Tuning a minibinder against a Rap1a domain protein

The target is a Rap1a immunity protein domain-containing protein from Pseudomonadota.

Target sequence: MKQVIGAATGLLISCSLVIAQEPPPHPILTKEQFLSYSAGAIVAGMYCEKLELNGDFFAGYEYGTGISPSLDPYFRSEMKRLEKEAKGDLKSYCSLARLMFYKANKPKPLVAPLLIDKP

Starting binder: SKKDKILEELIKLIEEFFAEAEELQRALASGSESPEELQKRLKKVKKIFKKVIKKHKESKSPATFVLEAVEAYVEQLQAQVDAEVAAAAQ

Folding the sequences together gives this model.
Amino acid sequence: MKQVIGAATGLLISCSLVIAQEPPPHPILTKEQFLSYSAGAIVAGMYCEKLELNGDFFAGYEYGTGISPSLDPYFRSEMKRLEKEAKGDLKSYCSLARLMFYKANKPKPLVAPLLIDKP
Amino acid sequence: SKKDKILEELIKLIEEFFAEAEELQRALASGSESPEELQKRLKKVKKIFKKVIKKHKESKSPATFVLEAVEAYVEQLQAQVDAEVAAAAQ
Repeated sequence: MKQVIGAATGLLISCSLVIAQEPPPHPILTKEQFLSYSAGAIVAGMYCEKLELNGDFFAGYEYGTGISPSLDPYFRSEMKRLEKEAKGDLKSYCSLARLMFYKANKPKPLVAPLLIDKP
Repeated sequence: SKKDKILEELIKLIEEFFAEAEELQRALASGSESPEELQKRLKKVKKIFKKVIKKHKESKSPATFVLEAVEAYVEQLQAQVDAEVAAAAQ
């Protein structure tokens, strides 16, 4: 309740700016899902050509939620599991990770925009 | 190659699954559809889910984390549809 005067009034354009970016419906990620998908995207960034992490998304998400994947034991175990999957069949792993996380997918990445093009 | 074609088909089925699942999620959120209509949508989502599982087995890919995501989404939608059916029966 610390917002100043201008924020509360219904000048629709300001409120619409926030709402106009509403994504298509998708499941709400639990903490465990976010940790697992973060591990999946990091592994893809490590092993898949032309993909790197969307650092802006991760920075914003960690700031907004307070969740820090690197400190979580579940995240570490998921890293190990998913790295093994990637090494087992890198082509299928990278294709599926791109499907889930590549920001420029049309109409959207299936889960979250965790990966972007590596120049 | 045969493997590349199977993977491409799997990706298309996963895209089809998410498209249909999101339509069901929109229908649930709107509150405008009957429990019978919601059950029909869920049945279609589950049919595509079964095709995804079968195609993934055909691909022999060790990558499973997408299947875990698809399965979790089906479980969520099943629970939401069941809740709507129960509420309508009251």

All structures and binding outcomes here come from prediction, and none has been measured.

In which direction do the binder mutations Glu22Asp and Pro62Lys shift affinity?

Result: Upward; predicted affinity rises. In the binder's first helix, the shorter Asp22 keeps the salt bridge to target Lys108. Loop residue Pro62 rested against target Asp89, whereas Lys62 only grazes Glu85, Gly88 and Asp89. A positive charge may suit that acidic patch, but neither mutation can be credited alone. This design becomes the parent, the one that further mutations build on and are compared with.

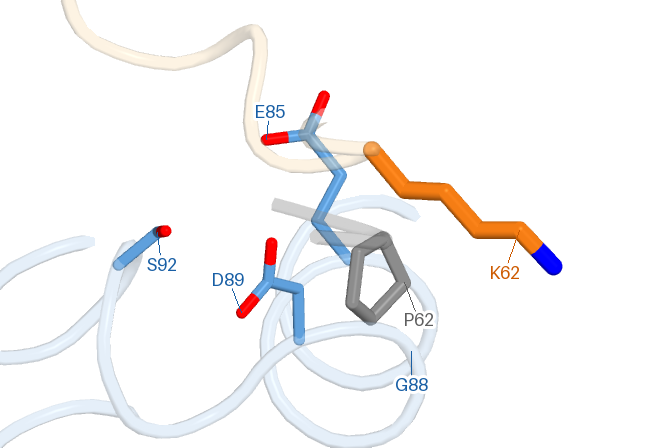
Pro62Lys beside target Glu85, Gly88, Asp89 and Ser92, with the old side chain gray, the new one orange and target residues blue. Throughout, dashed lines are the polar contacts of just the one model drawn; only those that persist from model to model count as bonds in the text.

What does Glu15Gln do to affinity for the target?

Result: Lowers it, in the prediction. Both side chains lie against target Leu99, so the contacts do not explain the drop, though the lost negative charge may matter.

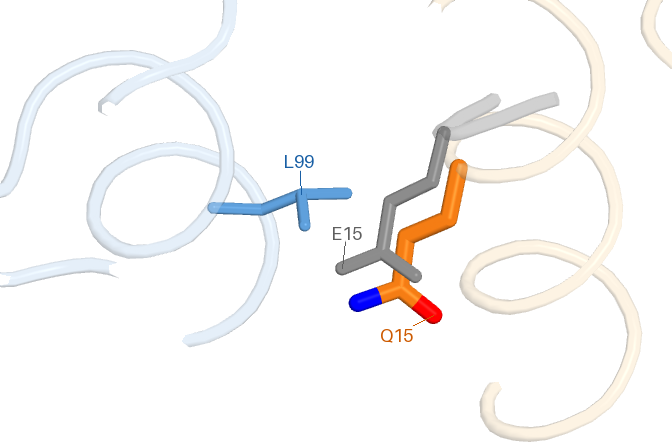
Glu15Gln beside target Leu99.

Suppose Val66Ile and Glu68Asp are introduced into the binder's third helix. What happens to binding?

Result: It is expected to weaken. Ile66 covers target Leu96 and Met100 as valine did. Glu68 formed a salt bridge with target Arg81, which Asp68, one carbon shorter, hardly reaches. That loss is a plausible cause, although the extra bulk at 66 could contribute.

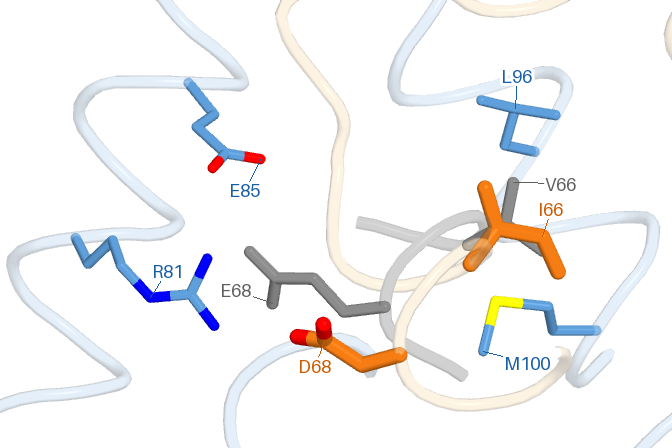
Val66Ile and Glu68Asp with target Arg81, Glu85, Leu96 and Met100.

After Glu15Tyr, how well does the binder bind?

Result: Much less well than the parent, by prediction. Tyrosine keeps the contact with target Leu99 and adds Leu110, but the binder shifts on the target. The large ring may not fit the original arrangement, and an added contact is no guarantee of a gain.

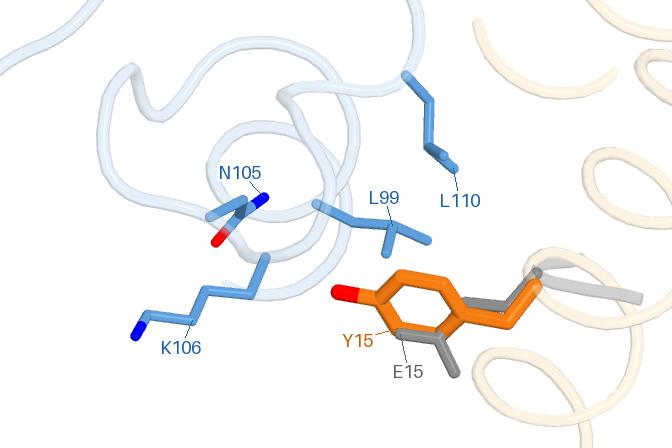
Glu15Tyr with target Leu99, Asn105, Lys106 and Leu110.

Which way does affinity move with Phe18Met and Lys62Leu?

Result: Upward; modelled affinity rises. In the first helix, Phe18 lay against target Leu110 and Val111, while Met18 meets Leu99 and Leu110. Flexible methionine may settle between these leucines more easily than a rigid ring. Leu62 only brushes target Asp89, and nearby, binder Phe65 trades target Tyr93 for Ser36. The two effects cannot be separated, and both mutations pass into the new parent.

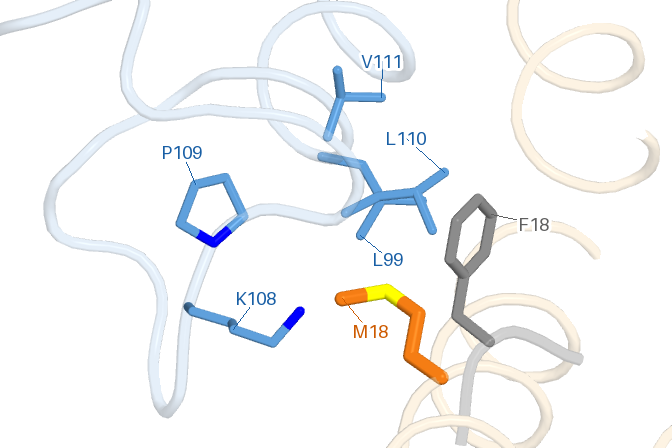
Phe18Met with target Leu99, Leu110 and Val111.

What does Thr64Ser do to affinity?

Result: Raises it, as computed. In the binder's loop, serine keeps both the backbone and side-chain hydrogen bonds that threonine made to target Glu85. Binder Ala63 now also rests on Glu85, while binder Phe65 leaves target Ser36. Removing a methyl group while keeping the hydroxyl may let the loop sit more snugly. This design becomes the parent.

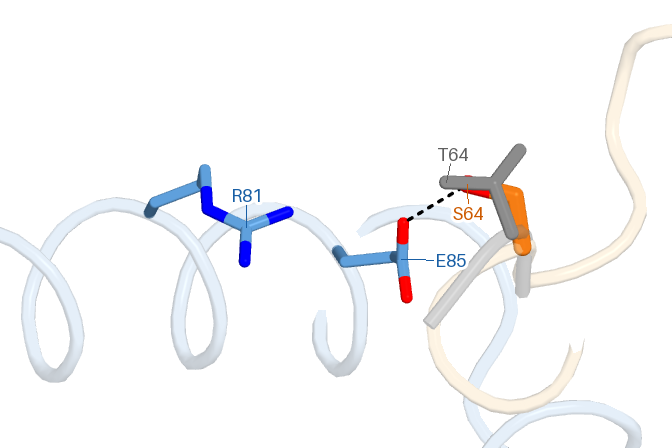
Thr64Ser with target Arg81 and Glu85.

Suppose Glu68Asp is introduced on its own. What happens to binding?

Result: It is predicted to weaken. The salt bridge to target Arg81 disappears, and Asp68 merely skims Tyr37. Binder Ala63 also loses its packing against target Glu85 and Ser92, and binder Phe65 its backbone hydrogen bond to Glu85. Since the charge is unchanged, glutamate's reach seems to be what counts.

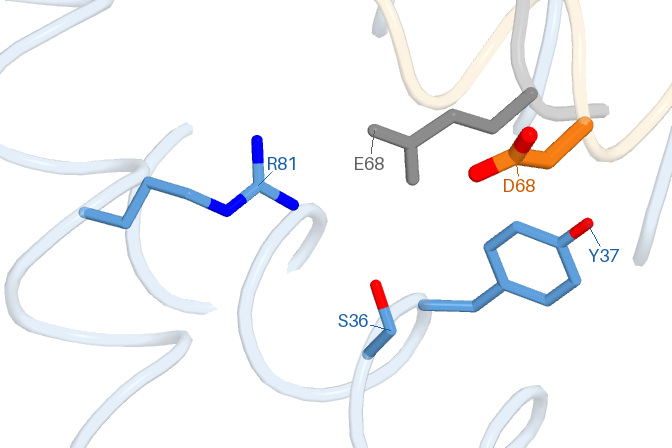
Glu68Asp with target Ser36, Tyr37 and Arg81.

After Ser64Asp and Phe65Ile, how well does the binder bind?

Result: Far less well in the prediction, which cannot place it reliably on the target. In the parent, Ser64 hydrogen-bonds to target Glu85, and Phe65, at the start of the third helix, sits among target Tyr37, Gly40, Leu82, Met100 and Phe101. Aspartate could repel Glu85, and isoleucine could leave that hydrophobic pocket underfilled. Either or both may be responsible.

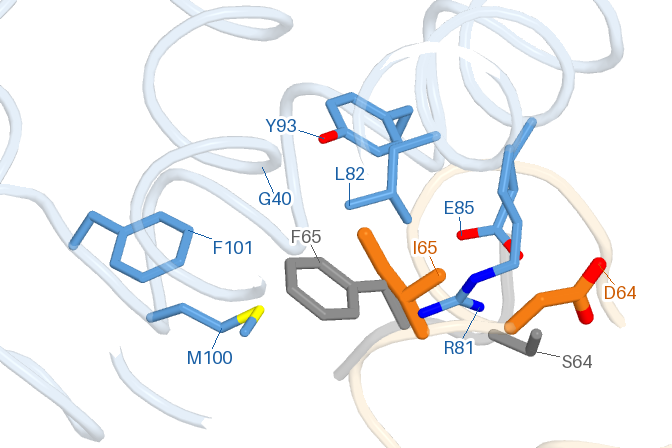
Ser64Asp and Phe65Ile laid onto the parent's pose, with target Leu82, Glu85, Met100 and Phe101.

In which direction do Glu15Pro and Phe65Ala shift affinity?

Result: Downward; predicted affinity drops steeply. Ala65 touches only Met100 of the target pocket. Pro15 presses on target Leu99, which glutamate only grazed in this parent, but proline tends to disrupt helices. The binder shifts and, despite some new contacts, loses the salt bridges from its Asp4 and Asp22 to target Lys91 and Lys108. An emptied pocket and a distorted helix are both plausible causes.

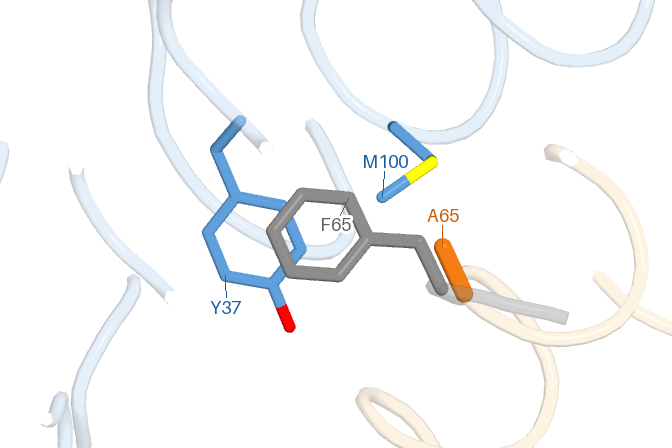
Phe65Ala with target Tyr37 and Met100, the parent laid onto the new pose.

What do Ile11Thr and Ile14Lys do to affinity?

Result: They lower predicted affinity sharply, and no dependable bound arrangement emerges. Both isoleucines lay against target Leu99 from the first helix. A small polar residue and a charged one probably spoil that hydrophobic patch, though the share of each is unknown.

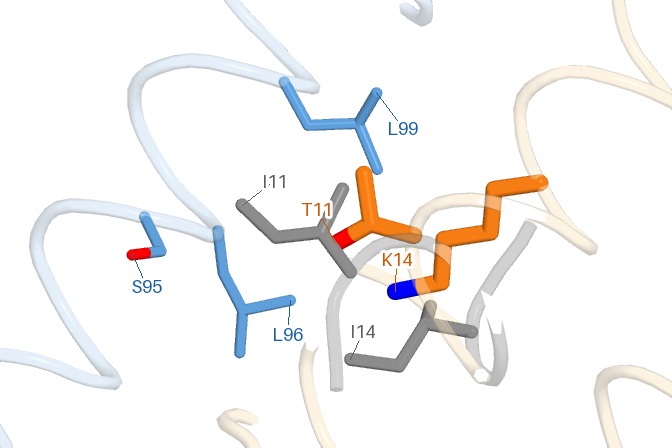
Ile11Thr and Ile14Lys with target Ser95, Leu96 and Leu99.

Suppose the binder takes on Ala63Leu and Tyr73Phe. What happens to binding?

Result: It is expected to weaken greatly. Ala63 nestled against target Glu85, Ser92 and Tyr93, with a backbone hydrogen bond to Ser92. Leu63 meets Tyr93 and Leu96 instead, and binder Ser64 and Phe65 lose their hydrogen bonds to target Glu85. In the third helix, Phe73 exchanges faint contact with target Lys108 and Leu110 for packing against Pro27. Leucine may pry the loop away, though this design does not isolate it.

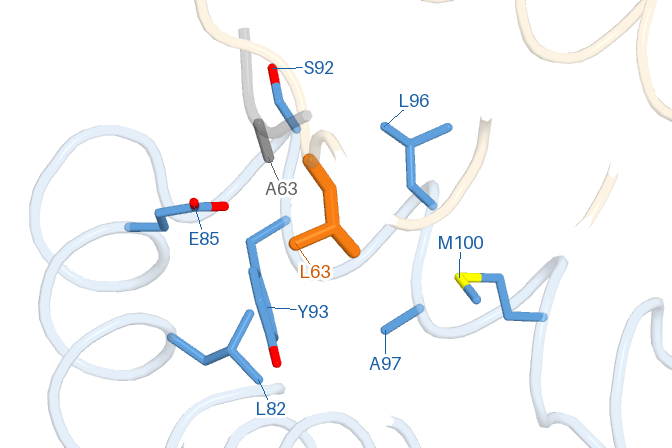
Ala63Leu with target Glu85, Ser92, Tyr93 and Leu96.

After Met18Trp and Gln25Thr, how well does the binder bind?

Result: Much less well, as modelled. Trp18 keeps methionine's contact with target Leu110 and adds Val111, while position 25 has no lasting target contact in either form. Farther off, binder Ser64 and Phe65 gain contacts, but Ala63 loses its hold on target Glu85 and Ser92. The bulky ring may alter how the binder sits, and threonine, a poor helix former, may also contribute.

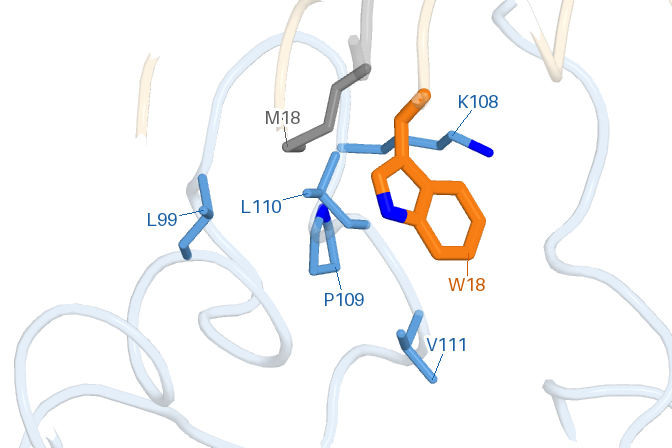
Met18Trp with target Leu99, Leu110 and Val111.

Which way does Leu7Glu move affinity?

Result: Downward; computed affinity falls a long way. From the first helix, Leu7 covered target Lys91, Ser92 and Leu96. Glu7 keeps only Ser92, adding a hydrogen bond to it, while binder Leu10 loses target Leu96 and binder Ala63 loses Ser92. The new bond apparently cannot repay the lost packing and the cost of partly burying a charge.

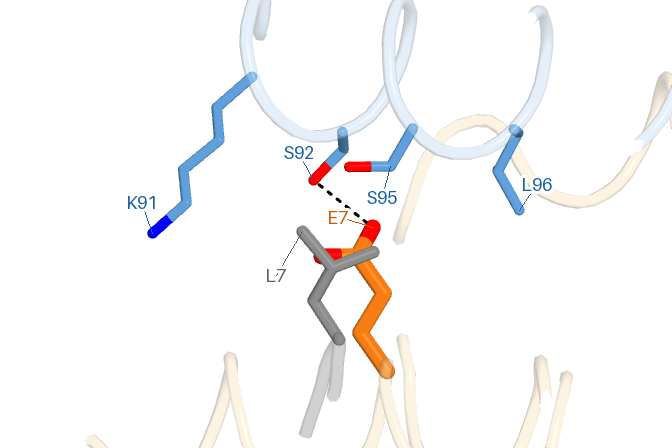
Leu7Glu with target Lys91, Ser92, Ser95 and Leu96.

What do Phe17Val and Tyr73Asn do to affinity?

Result: They lower it greatly, by prediction. Phe17 only brushed target Leu110, and Tyr73 brushed Lys108 and Leu110; neither replacement makes a stable target contact. Such light contacts hardly explain the drop. The rings may instead brace the binder's helices, which would fit the more distant losses of binder Leu10 from target Leu96 and binder Ala63 from target Glu85.

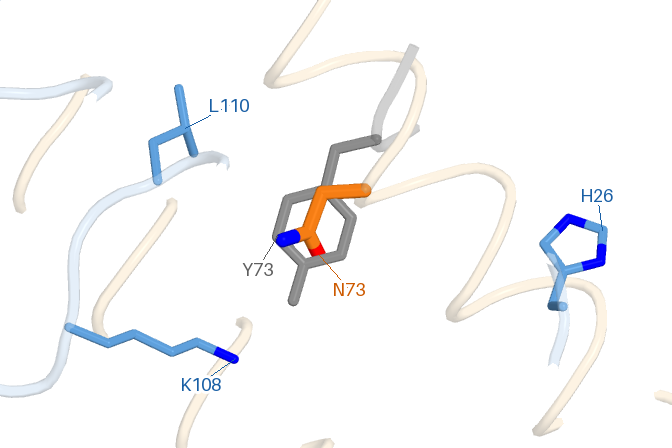
Tyr73Asn with target His26, Lys108 and Leu110.

Suppose Leu62Asn is introduced into the loop. What happens to binding?

Result: It is predicted to weaken. Leu62 only skimmed target Asp89 and Ser92, whereas Asn62 settles against Glu85. Binder Ser64 gains a hydrogen bond to target Arg81, but binder Ala63 loses its Glu85 contact and its hydrogen bond to Ser92, and binder Leu7 leaves target Leu96. Asparagine may rearrange the loop at its neighbour's expense.

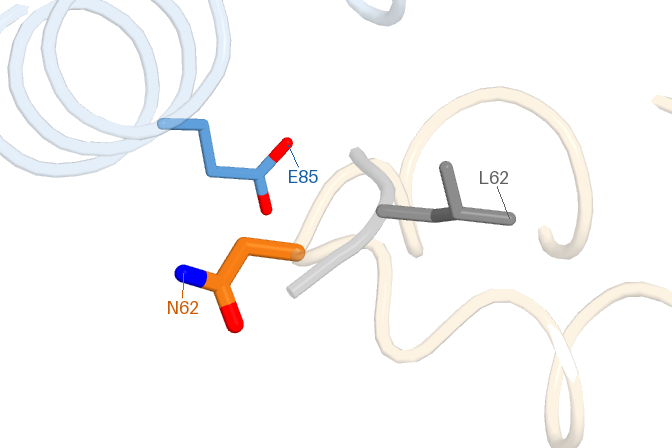
Leu62Asn with target Glu85, the parent laid onto the new pose.

After Glu68Met, how well does the binder bind?

Result: Far less well, according to the prediction. Methionine has length but no charge, so the salt bridge to target Arg81 goes, with no lasting contact in its place. Binder Ala63 again loses target Glu85 and Ser92. The bridge appears to outweigh any repulsion between binder Glu68 and nearby target Glu78.

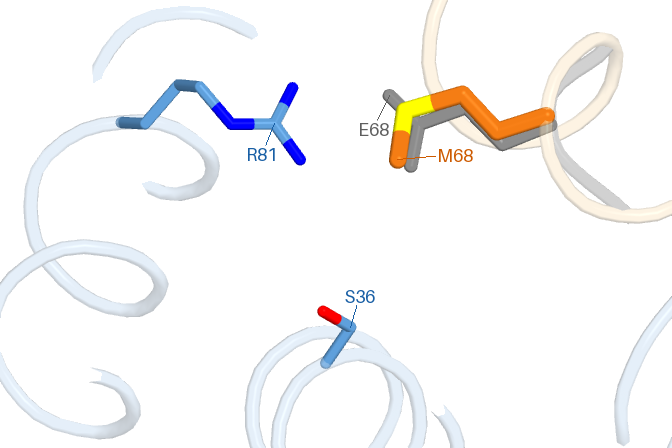
Glu68Met with target Ser36 and Arg81.

The best design overall carries Phe18Met, Glu22Asp, Pro62Leu (by way of lysine) and Thr64Ser. It is predicted to bind far better than the starting binder, with a confidently modelled interface.

Final binder: SKKDKILEELIKLIEEFMAEADELQRALASGSESPEELQKRLKKVKKIFKKVIKKHKESKSLASFVLEAVEAYVEQLQAQVDAEVAAAAQ

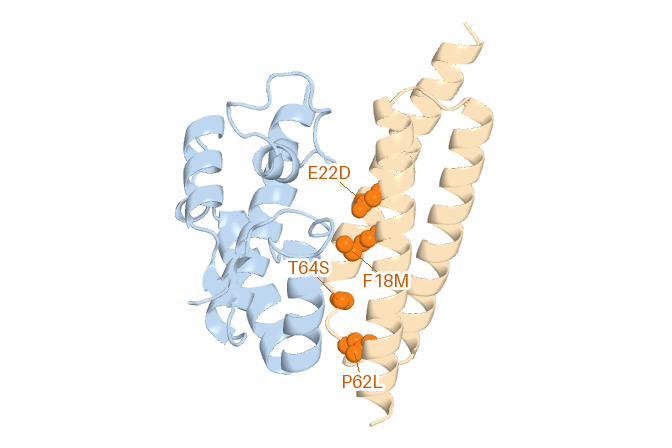
The whole final complex, with the target pale blue, the binder pale orange and side chains that differ from the start as orange spheres.

Against this target, the predictions favor a hydrophobic centre. Binder Phe65 fills the pocket lined by target Tyr37, Leu82, Met100 and Phe101, while binder Leu7, Leu10, Ile11, Ile14 and Val66 cover the surface around target Leu96 and Leu99. Designs with methionine at 18, against target Leu110, fare better than those with an aromatic ring, although that position only changes alongside others.

In the binder's loop, the predictions favor leucine over asparagine at 62, a small alanine at 63 and serine at 64, preserving hydrogen bonds to target Glu85 and Ser92. Around the edge, binder Lys3, Asp4 and Asp22 pair with target Asp89, Lys91 and Lys108, and position 68 appears to need both the charge and length of glutamate to engage target Arg81. They also favor keeping binder Glu15, Phe17 and Tyr73 despite their light contacts, and avoiding charges on the hydrophobic face, proline within the first helix, extra bulk at 63 and a smaller side chain at 65.